# Shaping a helical minibinder against hydrogenase 2 maturation protease

A glutamate stands out at this site on the bacterial hydrogenase 2 maturation protease: a negative charge on a helical surface otherwise rich in leucine, alanine and other nonpolar side chains. Facing it is a 73-residue minibinder that uses two helices for contact. All structures and all shifts in binding described here come from computation, not from experiment.

Target sequence: MTDRAPILVLGLGNELFTDEGLGIHAARRIEAMGLEGVDVLDGGTLGIALLPELEGRDAVLILDAMIMPEEPPGTVVKLQENELDRPVQMLFSAHQFGIGETIAAARLVGQAPTRLTAVGMVPFSLETGYGLSPEADGALVHMIDEALDVLTGWGIHA

Starting binder: SERRRRRRRRRRRQYRIVEEFLEVYEEVQDGIFEEAREMGFSREEILDIRVFLRMVFYEVLEMFREIFEREDQ

Structure prediction before any mutation:
Amino acid sequence: MTDRAPILVLGLGNELFTDEGLGIHAARRIEAMGLEGVDVLDGGTLGIALLPELEGRDAVLILDAMIMPEEPPGTVVKLQENELDRPVQMLFSAHQFGIGETIAAARLVGQAPTRLTAVGMVPFSLETGYGLSPEADGALVHMIDEALDVLTGWGIHA
Amino acid sequence: SERRRRRRRRRRRQYRIVEEFLEVYEEVQDGIFEEAREMGFSREEILDIRVFLRMVFYEVLEMFREIFEREDQ
Repeated sequence: MTDRAPILVLGLGNELFTDEGLGIHAARRIEAMGLEGVDVLDGGTLGIALLPELEGRDAVLILDAMIMPEEPPGTVVKLQENELDRPVQMLFSAHQFGIGETIAAARLVGQAPTRLTAVGMVPFSLETGYGLSPEADGALVHMIDEALDVLTGWGIHA
Repeated sequence: SERRRRRRRRRRRQYRIVEEFLEVYEEVQDGIFEEAREMGFSREEILDIRVFLRMVFYEVLEMFREIFEREDQ
């Protein structure tokens, strides 16, 4: 038995590739707010290790960079669970086992959260480099605002 | 109740099987991508492989779903 918050904010990505770290940076900003009822996890590029983290959660908010060829960089997108676990070309991170596969497995064994939402931003850069591009850093507030709107809708007081 | 306890034991076994599959699949997938990069596959070709591997993953999950449904009946 673990003493877990009912809501998990899960930041995904890779900080070593500029805006591929968007989800991790957004998660850190939210963690710094100290919200009651919320656990924040730097999920990085973890694959299967994320499955146990979903256990017992009422809701999970995923934060990540999203590759959307038809959308300009800086676009903030909100996706529901049914948009994440289908075999569709939707790459949050290019480097490992996808979160969609982990969610599908969790659903199969009855461990999926009741509510699952992803908030992402289209990156300005995916080049090698520590930290966000200046453009993404300036736009991060929009991703955080959308994330907070989701959390408020789930009953969190921010 | 004893019925609820048996259901929990069955669910734990199902979870372990899926977890073991995920571990193997992740290892295989990582190895395939590493080899493809070493062979000089383009980004587009690697994305095609990922789409294919994802389709295989979901087919295996569907097989598990069918097996687990029979066990739950």

That glutamate is the target's Glu101. Binder helix 1 runs past target Ile48, Leu51, Phe97, Ala105 and Val109, while helix 2 covers Glu101, Ala104, Leu108 and the stretch from Asp85 to Leu91. Every change is made in the binder, on the best version so far, which I call the working design.

## The nonpolar middle of the interface

The first design is Leu22Glu + Tyr58Ile + Phe64Asp. At the start, Leu22 rests against target Ile48 and Ala105, and Phe64 against Leu108. Tyr58 lies against target Asp85, Pro87 and Ala104 and hydrogen bonds to the Asp85 backbone. The combination is predicted to destabilize the complex severely, and the binder can no longer be placed reliably. Putting carboxylates against nonpolar surface is a likely cause, since they shed water without gaining a partner, though the lost tyrosine may matter too.

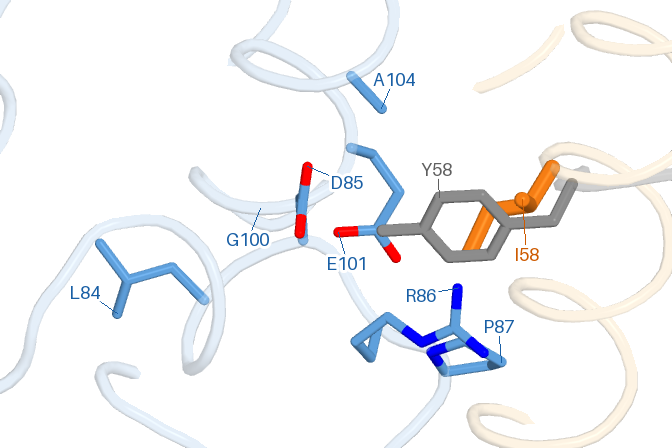
Tyr58Ile laid onto the earlier pose near target Asp85, Pro87 and Ala104, with the old side chain gray, the new one orange and target residues blue. Dashes in these pictures mark polar contacts in a single prediction; the text follows the consensus of the predictions, so the two can differ.

Next comes Tyr25Gln + Leu47Phe + Tyr58Trp, which alters Tyr58 again, along with the residues touching target Phe97 (Tyr25) and Leu91 (Leu47). This too is predicted to be strongly destabilizing, with no dependable binding geometry. Tryptophan may be too bulky for the tyrosine's place, and glutamine offers Phe97 less surface than a ring does, but the effects cannot be separated.

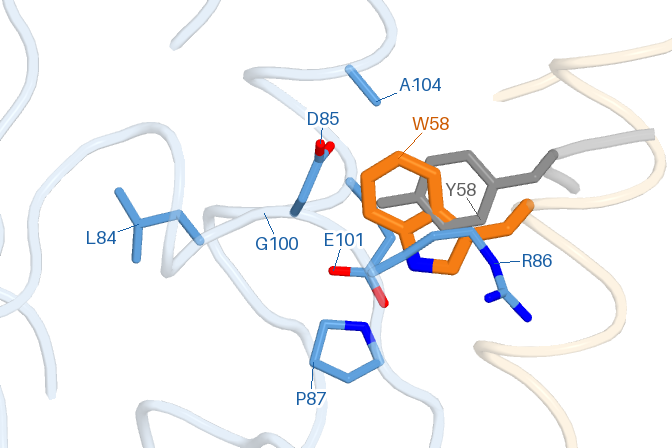
Tyr58Trp with target Asp85, Pro87, Gly100 and Ala104.

## Around target Phe97 and Glu101

In Glu26Asp + Phe57Tyr + Phe64Tyr, the original Glu26 touches target Phe97 and hydrogen bonds to the Ile48 backbone, Phe57 covers Phe97 and Glu101, and Phe64 meets Leu108. Predicted stability is essentially unchanged, so the changes are not kept. Asp26 contacts Ile48 without the hydrogen bond, Tyr57 adds a bond to the Glu101 backbone, and Tyr64 only grazes Leu108. Binder Tyr58 also lets go of Asp85. The gains and losses may simply cancel.

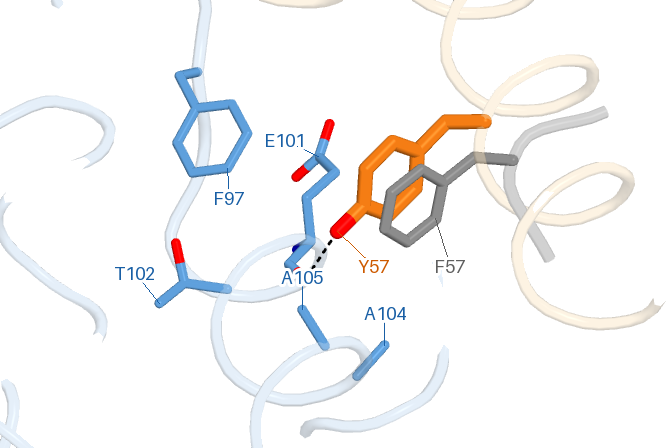
Phe57Tyr beside target Phe97 and Glu101.

Arg54Glu, on its own, reverses the charge of a residue that touches target Pro87 and forms a salt bridge with Glu101. The complex is predicted to be about as stable as before, and Arg54 stays. Glu54 now sits near the like charge of Glu101, and binder Tyr58 again loses Asp85. These contacts look unfavorable and do not explain the neutral result, but the salt bridge seems dispensable in this design.

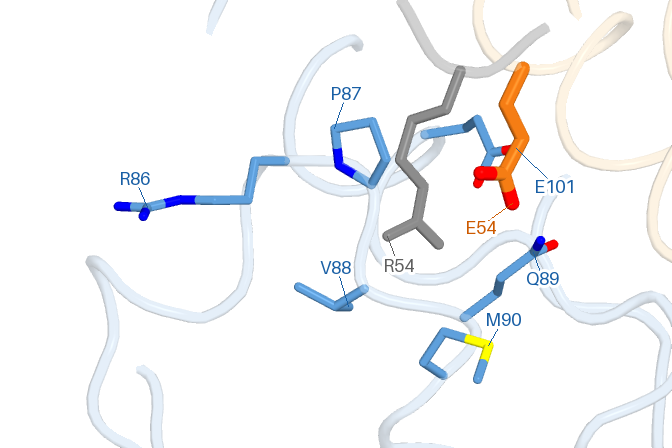
Arg54Glu with target Arg86, Pro87 and Glu101.

Phe57Leu replaces the ring over target Phe97 and Glu101 with a smaller, branched side chain. That alone is predicted to destabilize the complex greatly, leaving no trustworthy pose. Since the design with tyrosine here holds up, position 57 probably needs the size or flat face of an aromatic ring, which hydrophobicity alone cannot replace.

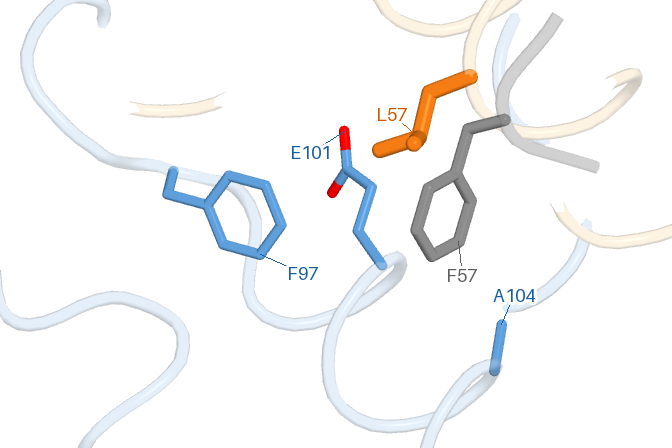
Phe57Leu next to target Phe97, Glu101 and Ala104.

## Along helix 2, from target Leu91 to Leu108

Arg50Gln + Leu61Lys changes the residues that meet target Leu91 and Ala104, respectively. The pair is predicted to destabilize the complex, and the binder's placement becomes uncertain. I suspect the lysine, which brings a charge to an alanine methyl group, although Arg50Gln could contribute.

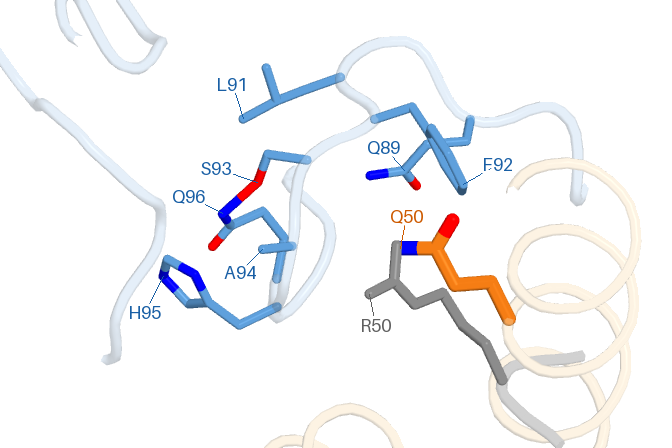
Arg50Gln near target Leu91, His95 and Gln96.

With Arg43Lys + Arg54Tyr + Phe57Met, the outgoing Arg43 has no lasting target contact, while Arg54 meets target Pro87 and Glu101, and Phe57 meets Phe97 and Glu101. A large destabilization is predicted, with no clear arrangement of the two chains. This fits a need for a ring at 57, though the other changes prevent a clean test.

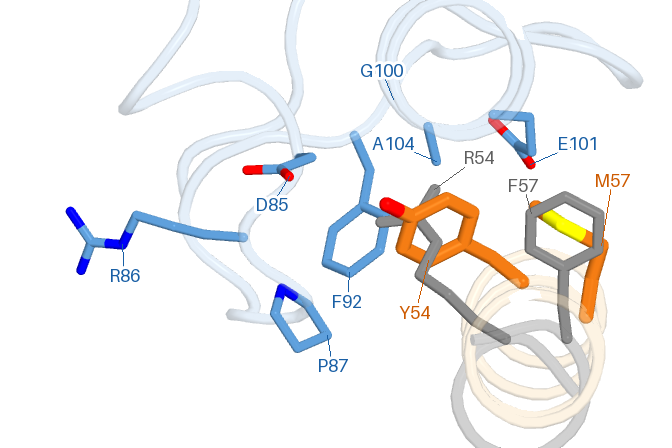
Arg54Tyr + Phe57Met with target Asp85, Pro87, Glu101 and Ala104.

Arg50Gln + Phe64Met + Arg65Leu revisits the arginine beside target Leu91 and replaces two neighbors of target Leu108. It is predicted to destabilize the complex heavily, and no reliable contacts can be read. The phenyl ring and the long arginine stem may cover Leu108 better than their replacements. Arg50Gln is shared with an earlier destabilized design, so it remains a suspect too.

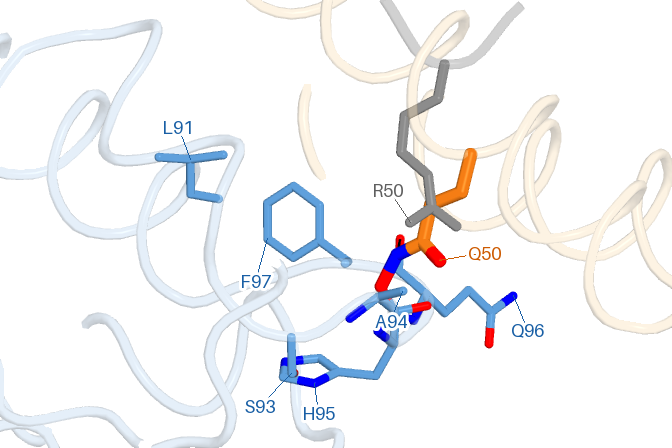
Arg50Gln alongside target Leu91, His95, Gln96 and Phe97.

Gln14Arg + Leu47Glu changes a helix 1 residue that just brushes target Val109 and a helix 2 leucine lying against Leu91. This is predicted to stabilize the complex, and it replaces the starting sequence as the working design. Arg14 still only brushes Val109, and Glu47 has no persistent partner. Elsewhere, binder Leu22 gains target Leu51, while Val18 loses Leu108 and Tyr58 loses Asp85. Neither new side chain has contacts that explain the gain, so a small shift in seating may be involved.

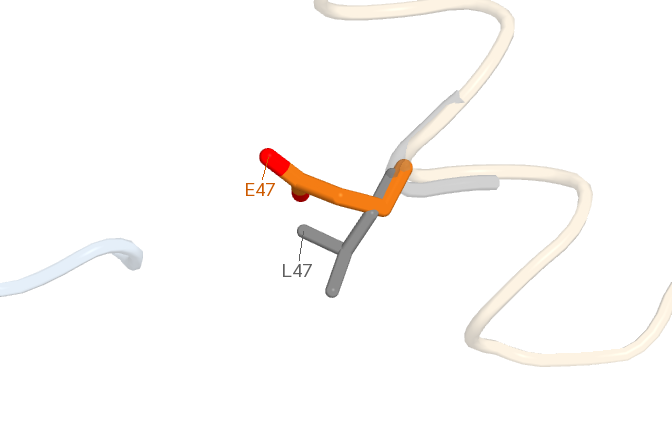
Leu47Glu, with the old binder laid onto the new pose and no target residue near enough to draw.

## Target Ile48, Leu51 and the neighboring helix

Leu22Phe + Tyr58Phe follows. In the working design, Leu22 sits among target Ile48, Leu51 and Ala105, while Tyr58 touches Pro87, Glu101 and Ala104 and hydrogen bonds to the Gly100 backbone. The prediction is a destabilized complex. Phe22 reaches Glu101 and Thr102 but gives up Leu51, and Phe58 loses both the hydrogen bond and the Glu101 contact. Binder Val18 and Leu61 pick up Leu108, apparently too little to offset the missing hydroxyl or the extra bulk at 22.

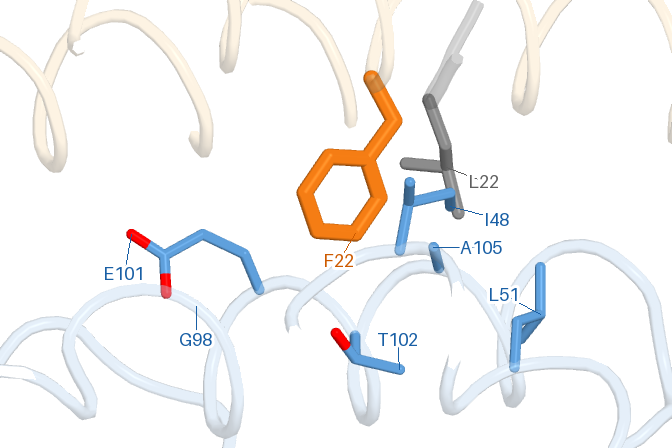
Leu22Phe among target Ile48, Leu51, Glu101, Thr102 and Ala105.

Arg14Lys + Leu22Ile + Tyr58Arg varies those same two positions, plus the arginine at the edge of target Val109. It is predicted to destabilize the complex sharply, and the binder finds no convincing position. Isoleucine branches closer to the backbone than leucine, and arginine lacks tyrosine's rigid ring, so either could spoil a close fit.

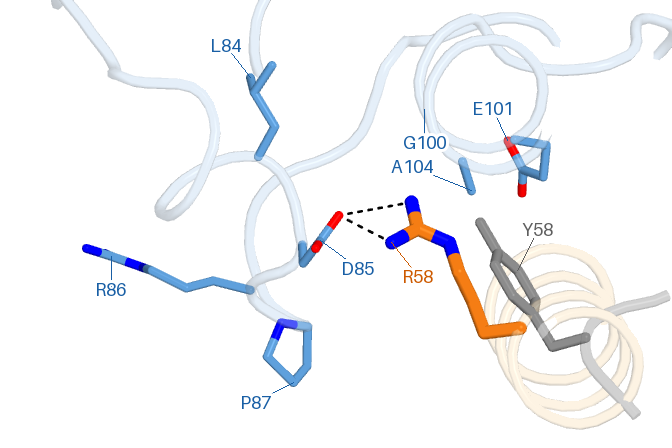
Tyr58Arg with target Pro87, Gly100, Glu101 and Ala104.

Glu26Phe changes only the glutamate, which at this stage lies against target Ile48 and Phe97. It is predicted to stabilize the complex greatly and is carried forward. Phe26 settles onto target Gly98. Binder Tyr25 gains a hydrogen bond to Glu101, Leu22 trades Ile48 for Glu101 and Thr102, and Arg54 and Tyr58 leave Pro87. Glycine has no side chain, so it leaves backbone exposed for a flat ring to cover. That probably suits this spot better than a carboxylate, whether from glutamate or aspartate.

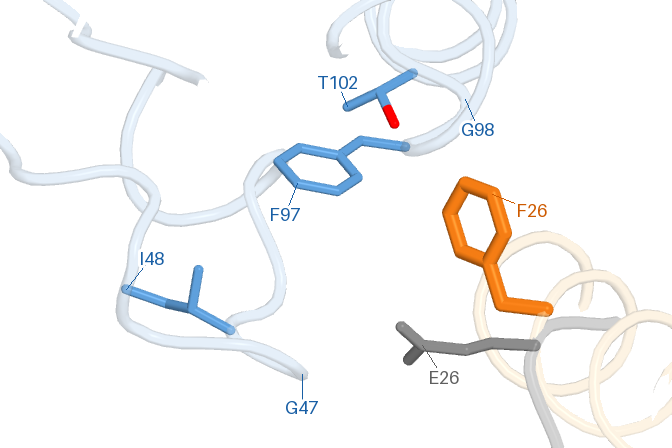
Glu26Phe near target Ile48, Phe97, Gly98 and Thr102.

In Arg14Asn + Tyr15Leu + Glu19Asp, the old Arg14 skims target Val109, Tyr15 spans Leu51, Val109 and Gln111, and Glu19 touches Leu51. Together the changes are predicted to destabilize the complex. Asn14 and Asp19 keep their predecessors' contacts, but Leu15 no longer reaches Leu51. Binder Leu22 and Tyr25 also lose Glu101, hydrogen bond included. The shorter reach at 15 is a plausible cause, though it is not isolated.

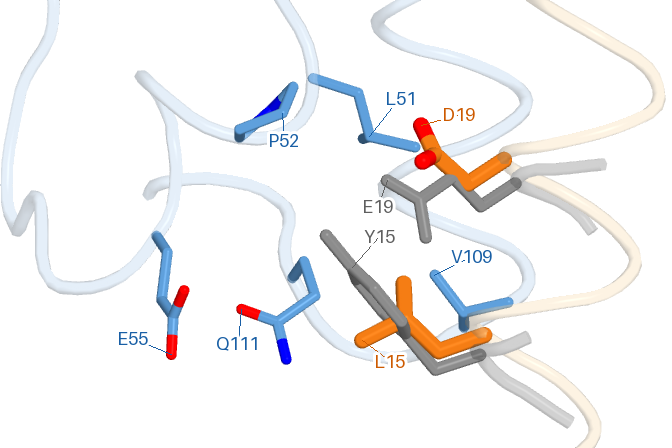
Tyr15Leu + Glu19Asp with target Leu51, Val109 and Gln111.

Glu19Tyr + Gln29Arg + Val51Met takes the same glutamate beside target Leu51 and two residues without regular target contacts. The set is predicted to stabilize the complex, and all three join the working design. Tyr19 covers both Ile48 and Leu51, Arg29 hydrogen bonds to the Gln96 backbone, and Met51 lightly meets His95. Binder Leu22 regains Ile48 and loses Glu101. Broader nonpolar coverage and the new hydrogen bond could each account for the gain.

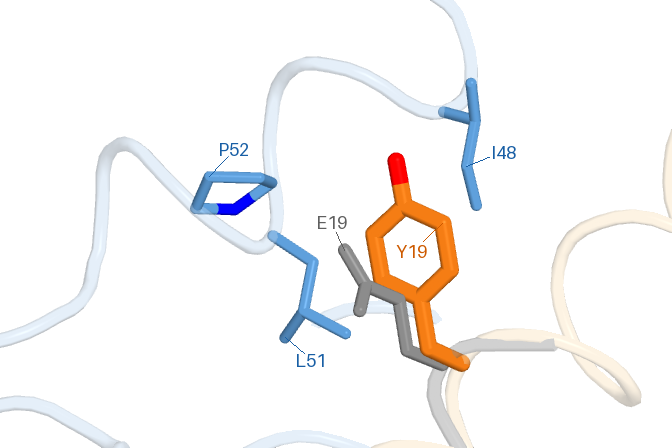
Glu19Tyr beside target Ile48, Leu51 and Pro52.

## Target Gly98, the polar patch and the periphery

Next is Phe26Tyr + Arg54Gln + Arg65Tyr. Phe26 lies on target Gly98 and Arg65 on Leu108, while Arg54 by now forms salt bridges with Asp85 and Glu101 and hydrogen bonds to His95. This design is predicted to destabilize the complex. Tyr26 nevertheless touches Gly47, Ile48 and Gly98, and bonds to Thr102 and the backbone of Phe97 and Gly98. Tyr65 keeps Leu108, and contacts appear elsewhere, including a salt bridge from binder Arg43 to target Glu20. Gln54, however, merely rests against Glu101.

Losing the arginine's network may outweigh those additions. If so, its value depends on context, since Arg54Glu is neutral in the starting design, where the network is smaller. The cost of burying a hydroxyl at 26 is another possibility.

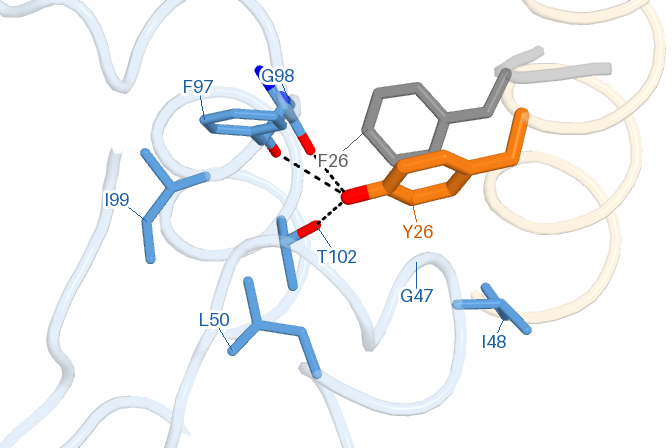
Phe26Tyr among target Gly47, Ile48, Phe97, Gly98 and Thr102.

Val24Asp + Asp48Ala + Ile67Glu changes three binder residues that have no consistent contact with the target. Predicted stability stays about level, and the working design is retained. The new side chains also stay clear of the target, which likely explains the tolerance, although binder Leu61 gains contact with Ala105 and Leu108.

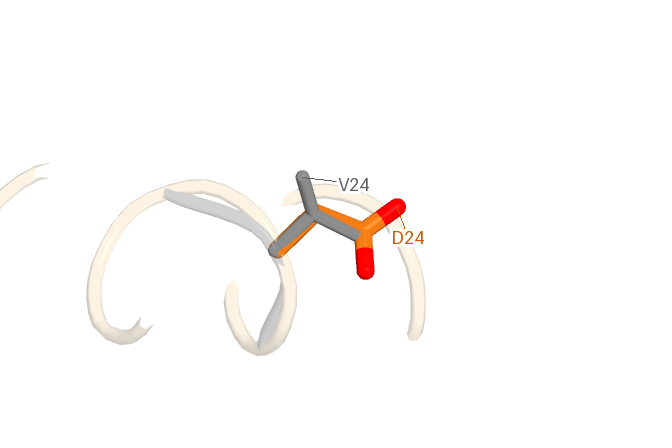
Val24Asp, with no target residue close enough to be shown.

## What this target wants

The best design overall carries Gln14Arg + Glu19Tyr + Glu26Phe + Gln29Arg + Leu47Glu + Val51Met. It is predicted to form a much more stable complex than the start, with a confidently modelled interface.

Final binder: SERRRRRRRRRRRRYRIVYEFLEVYFEVRDGIFEEAREMGFSREEIEDIRMFLRMVFYEVLEMFREIFEREDQ

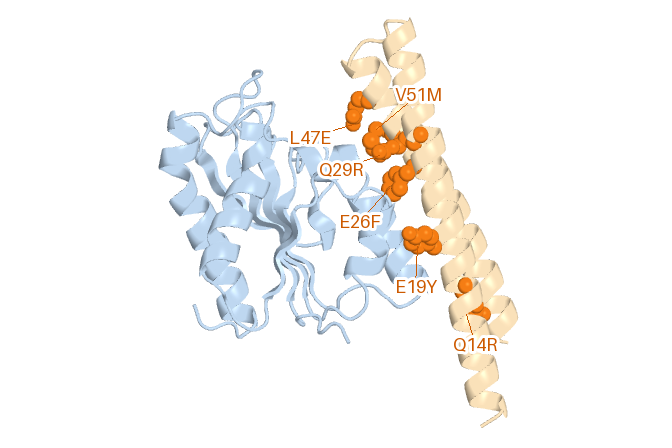
The whole final complex, with the target pale blue, the binder pale orange and side chains that differ from the start as orange spheres.

On binder helix 1, the predictions favor broad nonpolar coverage. Phenylalanine at 26, over target Gly98, is the best-supported gain because it is tested alone. Tyr15, Tyr19 and Leu22 cover the target's Ile48 and Leu51 patch, and Val18 meets Ala105, Leu108 and Val109. Tyr25 and Arg29 supply hydrogen bonds to target Glu101 and the Gln96 backbone.

On helix 2, they favor an aromatic ring at 57 against target Glu101. With weaker support, from combined changes, they also favor Tyr58 bonding to the Gly100 backbone, Leu61 on Ala104, and Phe64 and Arg65 joining Phe68 around Leu108. In the final model, binder Arg54 links target Asp85, His95 and Glu101, while Glu47 hydrogen bonds to His95 and Arg50 lies against His95 and Gln96.

The predictions argue most directly against removing the ring at 57. They also disfavor every design that replaces Leu22 or Tyr58, shortens Tyr15, or puts a charge at 22, 61 or 64, although none of those changes is tested alone. Binder positions 24, 48 and 67, away from the target, appear to leave room for variation.